Substitutions in a minibinder against a Thermoprotei Zn-dependent hydrolase

The starting design was a 63-residue minibinder with three helices, set against a Zn-dependent hydrolase from Thermoprotei. All structures and binding changes here came from a computational model judging predicted interfaces, and none was measured.

Target sequence, possibly one domain of the protein: MVSLFKIIQVGDHGEVPGAEVFWMKDFDKWYRLSFYSFLIKTENDQYVLINTGLPDDLSLRNKFLKEWAKSDRCKFQHVEKIENALAKLNITTDDISHIIITPVQDYTIGRIHMFRKAKLYFSKKGWYEDVVTPSPSPFLNRDIYLPRLTREYLFDEAWNRIVLVENQEVIKGIEVKWTGCHHRSSMLVKFNFDKKRWCISDSAFVMNNFEQNIPIGIAEDIYECLNAYDYMRRECDVVIPSYDPENVNRFKEYILK

Starting design: MTRSERRRLLLRLQIKTYGGGFGNNEEAFIALAEIQVARMTDEQVEEQIAFLRENHPDFARED

Structure prediction before any mutation:
Amino acid sequence: MVSLFKIIQVGDHGEVPGAEVFWMKDFDKWYRLSFYSFLIKTENDQYVLINTGLPDDLSLRNKFLKEWAKSDRCKFQHVEKIENALAKLNITTDDISHIIITPVQDYTIGRIHMFRKAKLYFSKKGWYEDVVTPSPSPFLNRDIYLPRLTREYLFDEAWNRIVLVENQEVIKGIEVKWTGCHHRSSMLVKFNFDKKRWCISDSAFVMNNFEQNIPIGIAEDIYECLNAYDYMRRECDVVIPSYDPENVNRFKEYILK
Amino acid sequence: MTRSERRRLLLRLQIKTYGGGFGNNEEAFIALAEIQVARMTDEQVEEQIAFLRENHPDFARED
């Protein structure tokens, strides 16, 4: 059973066109999205981190977003760097034993190189399809989501710490399930905390994706989104949508200040 | 209509829905829509055509 759970807002996306959040809906609206990392302490006093936040250099990403959204409303900004957040808890990056990355993108992997000890968990399907195989997806520009520093870290220093997973337990009390939907690398993370089954998934950008059964707009497969929502209705007592700004209010007691 | 023609119809309906919209990168949207349609089964294609027609009554005349 998990003994500590913290939500850390690591970044702010700015606003995105509404049809990116809700498949084929809200084309004339804009929604704000946020980026989070999640810290879990296991019953065996091991620290597990889910996602590492944004890279230092956001210039290529923000150039892409301006061209993509045709607006200055869509812009990445740092809120909290993960190493500083951990320091508030007297935790160093070396104290983290396990890192789960979902999905593989600059806003999740951006500070992974700061961690010299952790085993690094990636979807096997996502690694094969999104990391080592060229993709026509406009969201898989290697210069943005896997810049040279990150690639050198992963394929050299961290190579023997990489663990490719499918539907399995990562460490006692924490399991992952491949979902797809958003990216081939997308995994739901499930853990037991405070006598409840908690699930974190980017299949829902915001709670209304899950509650209203409306797929995200930036999905490779909208039926994978619906399957993920069905799974979460059956298997999760608490659902955390990955990019919902309302997480800071809805889960206020777990937000790291 | 053939299986291929039904997929082209779905793609056309999706692009028509987007093209009225919000100034996003249309080329990237089309690429995403093509990926989505290619992954669908025939049953899912028909379900999505029906969905778009239900939510956009002017699409009911598209074949």
């Amino acid at each position: 059973m998990v003994s500590l759970f913290k939500i850390i807002q690591v970044g702010d996306h700015g606003e995105v066109p509404g049809a990116e959040v809700f498949w084929m809906k809200d084309f004339d609206k804009w929604y704000r999205l946020s980026f989070y990392s999640f810290l879990i302490k296991t019953e065996n006093d091991q620290y597990v981190l889910i996602n590492t936040g944004l890279p230092d250099d956001l210039s290529l990403r923000n150039k892409f977003l301006k061209e993509w959204a045709k607006s200055d409303r869509c812009k990445f900004q740092h809120v909290e760097k993960i190493e500083n957040a951990l320091a508030k808890l007297n935790i160093t990056t070396d104290d983290i034993s396990h890192i789960i990355i979902t999905p593989v993108q600059d806003y999740t992997i951006g500070r992974i190189h700061m961690f010299r000890k952790a085993k690094l968990y990636f979807s096997k399907k996502g690694w094969y399809e999104d990391v080592v195989t060229p993709s026509p997806s406009p969201f898989l520009n290697r210069d943005i989501y896997l810049p040279r520093l990150t690639r050198e870290y992963l394929f050299d220093e961290a190579w023997n710490r990489i663990v490719l997973v499918e539907n399995q337990e990562v460490i006692k009390g924490i399991e992952v399930k491949w979902t797809g939907c958003h990216h081939r690398s997308s995994m739901l993370v499930k853990f037991n905390f405070d006598k409840k089954r908690w699930c974190i998934s980017d299949s829902a950008f915001v709670m209304n994706n899950f509650e209203q059964n409306i797929p995200i707009g930036i999905a490779e497969d909208i039926y994978e989104c619906l399957n993920a929502y069905d799974y979460m209705r059956r298997e999760c007592d608490v659902v955390i949508p990955s990019y919902d700004p309302e997480n800071v209010n809805r889960f206020k007691e777990y937000i790291l200040k | 209509m053939t299986r291929s023609e039904r997929r082209r119809l779905l793609l056309r309906l999706q692009i028509k829905t987007y093209g009225g919209g919000f100034g996003n990168n249309e080329e990237a949207f089309i690429a995403l829509a093509e990926i989505q349609v290619a992954r669908m089964t025939d049953e899912q294609v028909e379900e999505q055509i029906a969905f778009l027609r239900e939510n956009h009554p002017d699409f009911a005349r598209e074949d």

The binder's first helix laid Gln14 and Thr17 against target Met24, and Tyr18 against target Phe27. In the following loop, Phe22 met target Ala19 and Asn25 met target Trp68. From the second helix, Ala28, Phe29 and Leu32 rested on the target's Trp68, Met24 and Ile218 respectively, while Arg39 formed a salt bridge with target Glu220. The third helix gathered Gln44, Glu47 and Gln48 around target Tyr223 and placed Phe51 on target Trp23.

Tryptophan in place of Phe51 gave a predicted hold that was neither tighter nor looser. The larger ring on the third helix lay against target Met24 instead of Trp23, which binder Gln14 now touched. Trading one nonpolar contact for another seemed to gain nothing, and the starting design remained the working design.

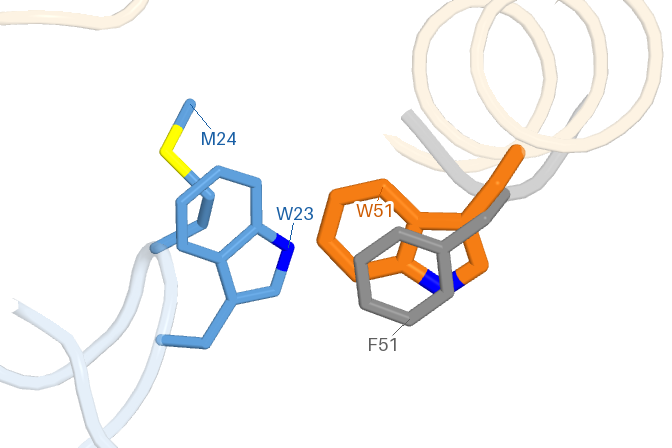
Tryptophan in place of Phe51 near target Trp23 and Met24, with the old side chain gray, the new one orange and target residues blue. Here and below, any dashes link polar atoms that lie close in one sampled model; the text follows the consensus of the predictions, so the two can differ.

A mutant with isoleucine in place of both Tyr18 and Phe22 was predicted to bind about as strongly as the working design. Ile18 kept target Phe27 and added Met24, whereas Ile22 left target Ala19 and only grazed Phe27 and Asp28. Binder Phe29 shifted from target Met24 to Ala19, and binder Gln14 and Gln48 reached target Trp23. Gains and losses may have cancelled, and neither substitution was kept.

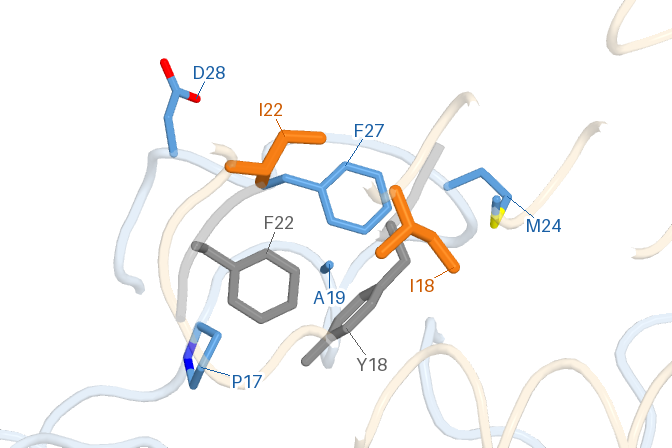
Isoleucine at binder positions 18 and 22, with target Ala19, Met24, Phe27 and Asp28.

Aspartate in place of Gly23, together with tryptophan in place of Leu32, appeared detrimental to predicted binding. The loop glycine had brushed target Ala69 and Lys70, but aspartate made no lasting contact, and Trp32 simply took over leucine's place on target Ile218. Binder Phe22 came off target Ala19, and Glu47 no longer packed against target Tyr223. Either a stiffer loop or a bulkier helix face could have disturbed the fit, and both were dropped.

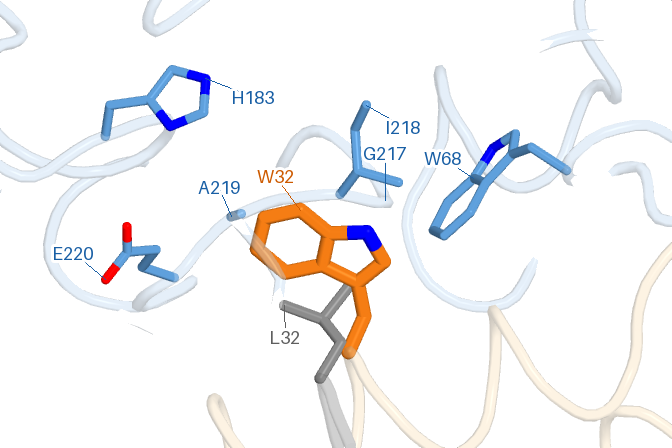
Tryptophan in place of Leu32, with target Trp68, Gly217, Ile218 and Ala219.

With arginine in place of Glu47, the modelled hold became far looser. Glutamate on the third helix had hydrogen-bonded to target Tyr223 and lain against it. A carboxylate readily accepts a bond from a tyrosine hydroxyl, a role that the longer, positive arginine cannot fill. That may explain the loss, although the mutant could not be placed reliably on the target. Glu47 stayed.

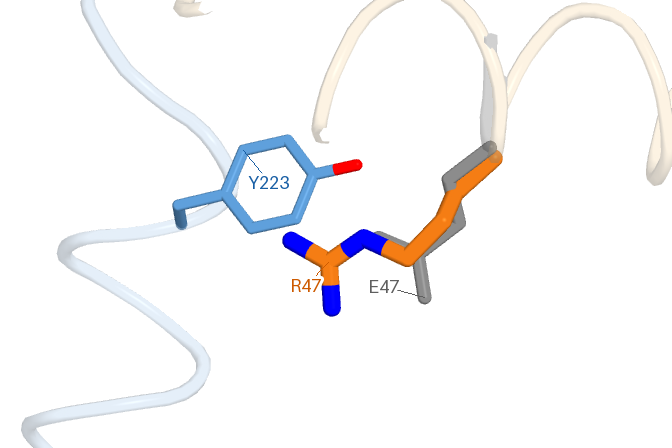
Arginine in place of Glu47, overlaid on the working design's pose beside target Tyr223.

Aspartate in place of both Leu32 and Gln44 was expected to bind far more weakly than the working design, and was set aside. The original residues had rested on target Ile218 and Tyr223 respectively, and no dependable arrangement emerged without them. Short, charged side chains are poor partners for such surfaces, especially near the acidic target Glu220 and Asp221, but the blame could not be divided.

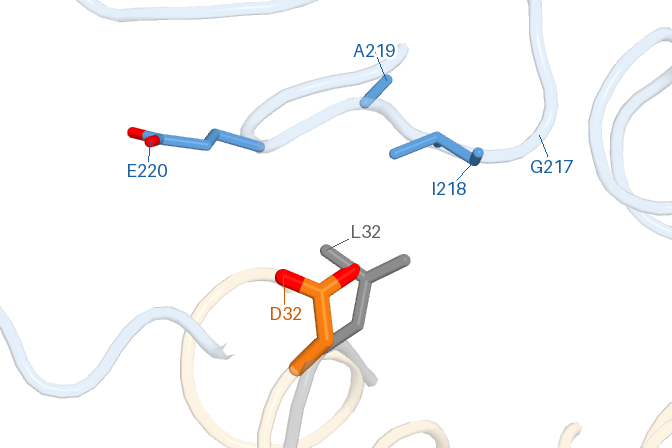
Aspartate in place of Leu32, overlaid on the working design's pose near target Ile218 and Glu220.

Tyrosine in place of Ala28, with tryptophan in place of Gln44, appeared strongly detrimental in the prediction. Ala28 had fitted against target Trp68 with just a methyl group, and Gln44 had lain along target Tyr223. Large rings may have crowded either site, though the mutant's position was too uncertain to show this. Neither was retained.

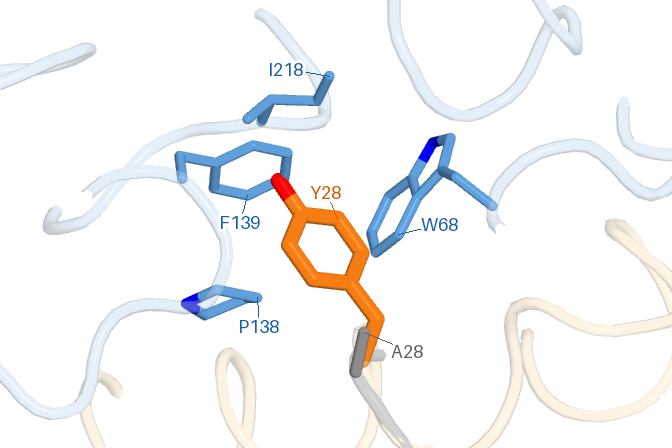
Tyrosine in place of Ala28, overlaid on the working design's pose near target Trp68, Pro138 and Phe139.

Methionine in place of Leu32 and isoleucine in place of Gln44 made the computed hold far looser, and were discarded. No trustworthy complex showed what became of the contacts with target Ile218 and Tyr223. Methionine is a mild replacement for leucine, and every mutant altering Gln44 had fared very poorly, so suspicion fell on the loss of glutamine. It was never changed alone, however.

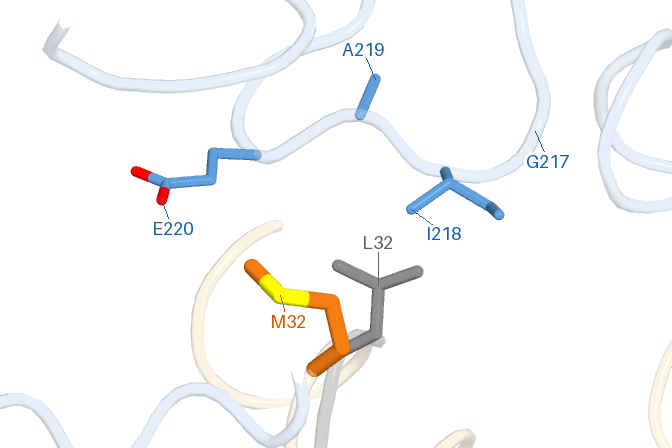
Methionine in place of Leu32, overlaid on the working design's pose near target Ile218 and Ala219.

The mutant with glutamate in place of Asn25 was predicted to bind far more weakly than the working design. Asparagine had nestled against target Trp68 from the binder's loop, while the mutant found no convincing placement. A longer, negative side chain may have been unwelcome beside that ring and the neighboring target Glu67. Asn25 was retained.

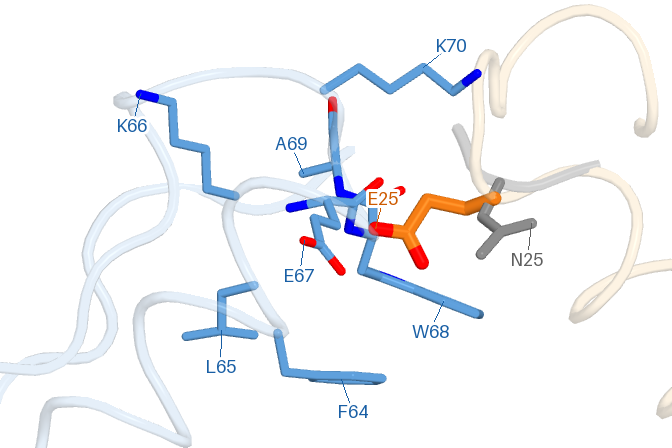
Glutamate in place of Asn25, overlaid on the working design's pose near target Glu67, Trp68 and Lys70.

Tryptophan in place of Phe22 appeared inconsequential for predicted binding. It preserved the loop's contact with target Ala19, extended to Pro17 and Glu20, and hydrogen-bonded to Glu20, as an indole NH can. The added contacts did not explain the unchanged result, and phenylalanine stayed.

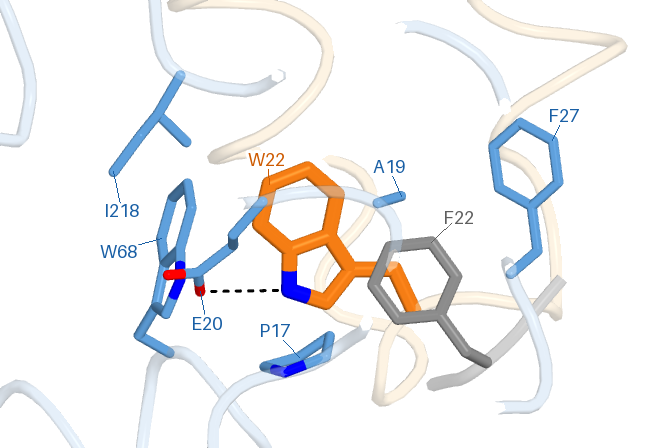
Tryptophan in place of Phe22, with target Pro17, Ala19 and Glu20.

Asparagine in place of Gln48 left the modelled hold far looser and was rejected. Glutamine on the third helix had both packed against target Tyr223 and hydrogen-bonded to it. Asparagine offers the same amide on a chain one carbon shorter, so reach probably mattered, though there was no reliable structure to confirm it.

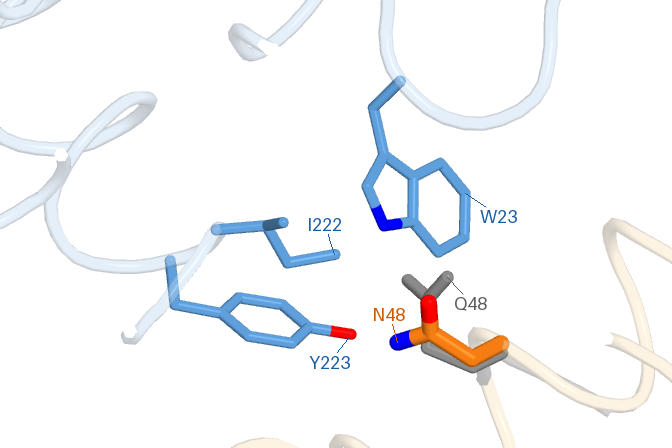
Asparagine in place of Gln48, overlaid on the working design's pose near target Trp23, Ile222 and Tyr223.

Glutamate in place of Gln48 was expected to bind far more weakly than the working design, and also lacked a credible placement. It matches glutamine's length but adds charge and loses the amide's ability to donate hydrogen bonds. Taken with the asparagine result, this suggested that the site beside target Tyr223 needed both reach and a neutral amide. Gln48 remained.

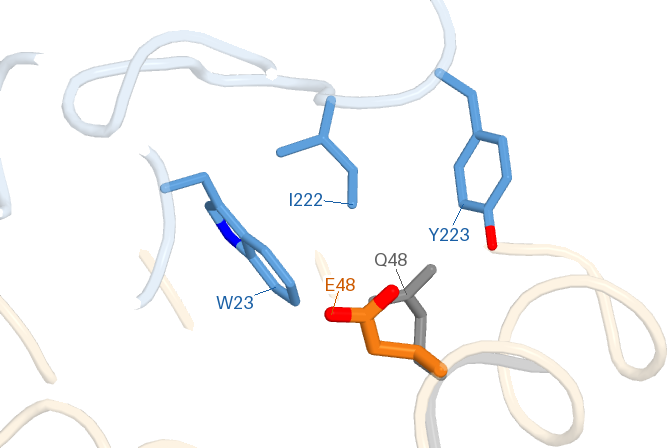
Glutamate in place of Gln48, overlaid on the working design's pose near target Trp23, Ile222 and Tyr223.

Tyrosine in place of Phe29 appeared beneficial to predicted binding. This second-helix ring had lain on target Met24, but with a hydroxyl added it only skimmed target Trp68. Meanwhile, binder Gln14 gained target Trp23, Tyr18 gained target Met24, and Leu32 gained target Pro138. The benefit may therefore have come from neighbors settling differently. This mutant became the working design.

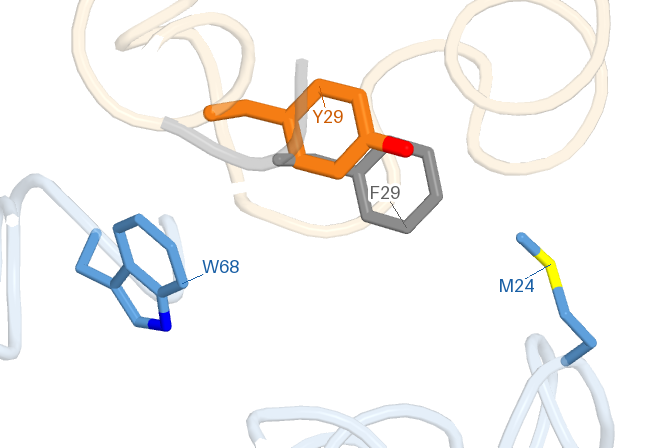
Tyrosine in place of Phe29, with target Met24 and Trp68.

Adding isoleucine in place of Gln14 tightened the computed hold. Both side chains reached from the first helix to target Trp23 and Met24, and binder Tyr18 lost its contact with target Phe27. With the same partners at position 14, the likely advantage was chemical, since a hydrocarbon suits an indole and a methionine without burying a polar amide. Ile14 was carried forward alongside Tyr29.

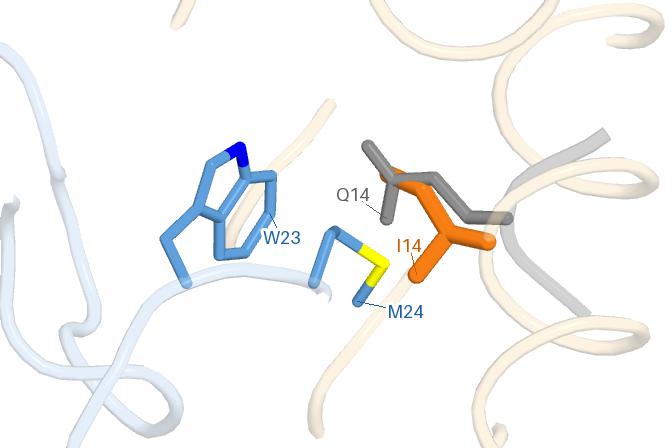
Isoleucine in place of Gln14, with target Trp23 and Met24.

A mutant with glutamine in place of Tyr18 was predicted to bind about as strongly as the working design. Like tyrosine at this stage, glutamine lay against target Met24 and hydrogen-bonded to the backbone of target Gly217, although binder Tyr29 slipped off target Trp68. An aromatic ring seemed dispensable at position 18, but with no gain Tyr18 stayed.

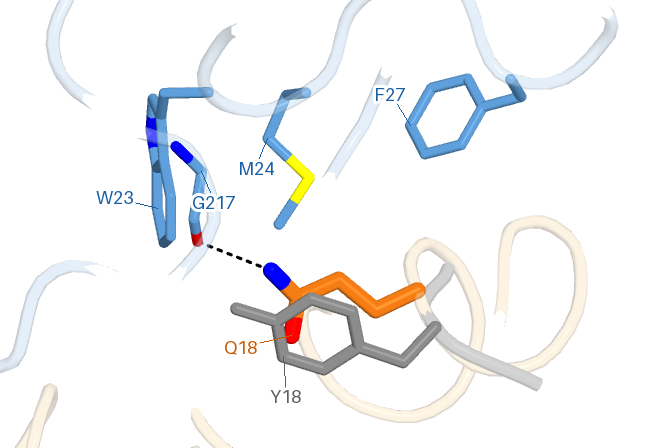
Glutamine in place of Tyr18, with target Met24, Phe27 and Gly217.

Valine in place of Thr17, combined with leucine in place of Asn24, appeared beneficial in the prediction. Valine kept threonine's contacts with target Met24 and Phe27 while exchanging a hydroxyl for a methyl. In the loop, Asn24 had touched target Lys70, whereas leucine lay on target Trp68 and Ala69. Binder Phe22 moved from target Trp68 to Phe27, and binder His56 gained a hydrogen bond to the backbone of target Met24. Binder Ile14 lost target Trp23, and Leu32 lost target Pro138. Better nonpolar matching was a plausible cause, though neither substitution could be credited alone. Both joined the working design.

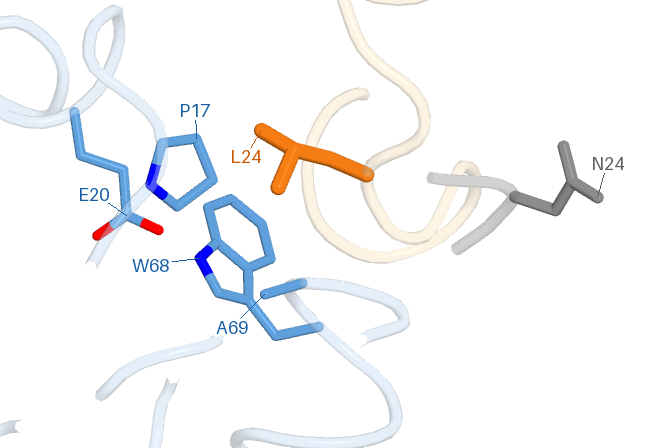
Leucine in place of Asn24, with the previous binder overlaid on the new pose near target Trp68 and Ala69.

Alanine in place of Ser4 made the modelled hold neither tighter nor looser. Neither residue, early in the first helix, had a sustained contact with the target, so the change probably had little to act on. It was not adopted.

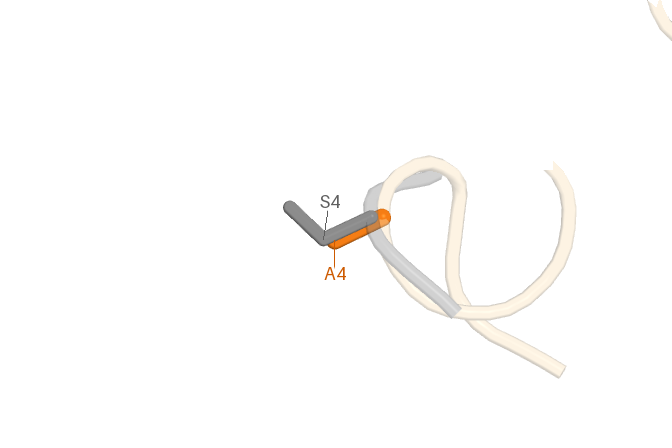
Alanine in place of Ser4, with no target residue close enough to draw.

With valine in place of Phe59, the binder was expected to bind about as strongly as the working design. This position in the C-terminal loop made no persistent target contact with either side chain, which fitted the lack of effect. Phe59 stayed.

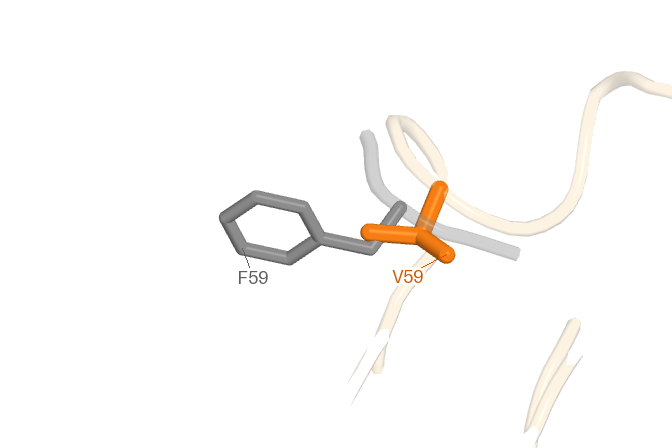
Valine in place of Phe59, with no target residue close enough to draw.

The best design overall carried Ile14, Val17, Leu24 and Tyr29. It was predicted to bind far better than the starting design, with a confidently modelled interface.

Final design: MTRSERRRLLLRLIIKVYGGGFGLNEEAYIALAEIQVARMTDEQVEEQIAFLRENHPDFARED

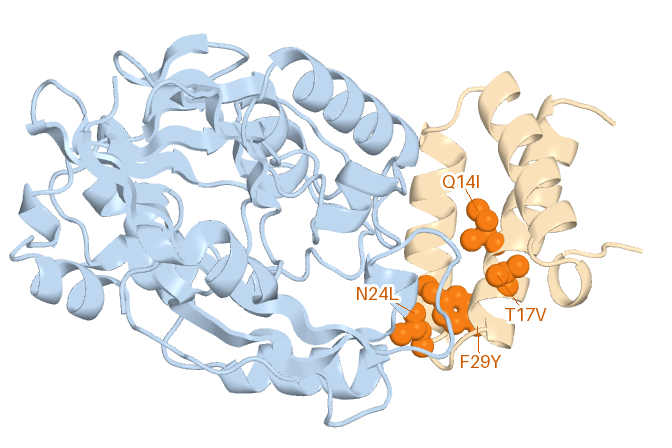
The final complex, with the target pale blue, the binder pale orange and side chains that differ from the start as orange spheres.

For this target, the predictions favored nonpolar side chains at binder positions 14 and 17, over target Met24 and Phe27, and at position 24, against target Trp68 and Ala69, although 17 and 24 were only tested together. Tyrosine was preferred to phenylalanine at 29. Positions 18, 22 and 51 tolerated the alternatives tried, and the changes at 4 and 59 made little difference.

The predictions also favored preserving binder Asn25 against target Trp68, and Glu47 and Gln48 as hydrogen-bond partners of target Tyr223. Paired substitutions gave weaker grounds for keeping binder Gly23, a small Ala28, Leu32 on target Ile218, and Gln44 on target Tyr223. The salt bridge from binder Arg39 to target Glu220 persisted but was never tested. The clearest things to avoid were glutamate at 25, a charge reversal at 47, and a shortened or charged side chain at 48.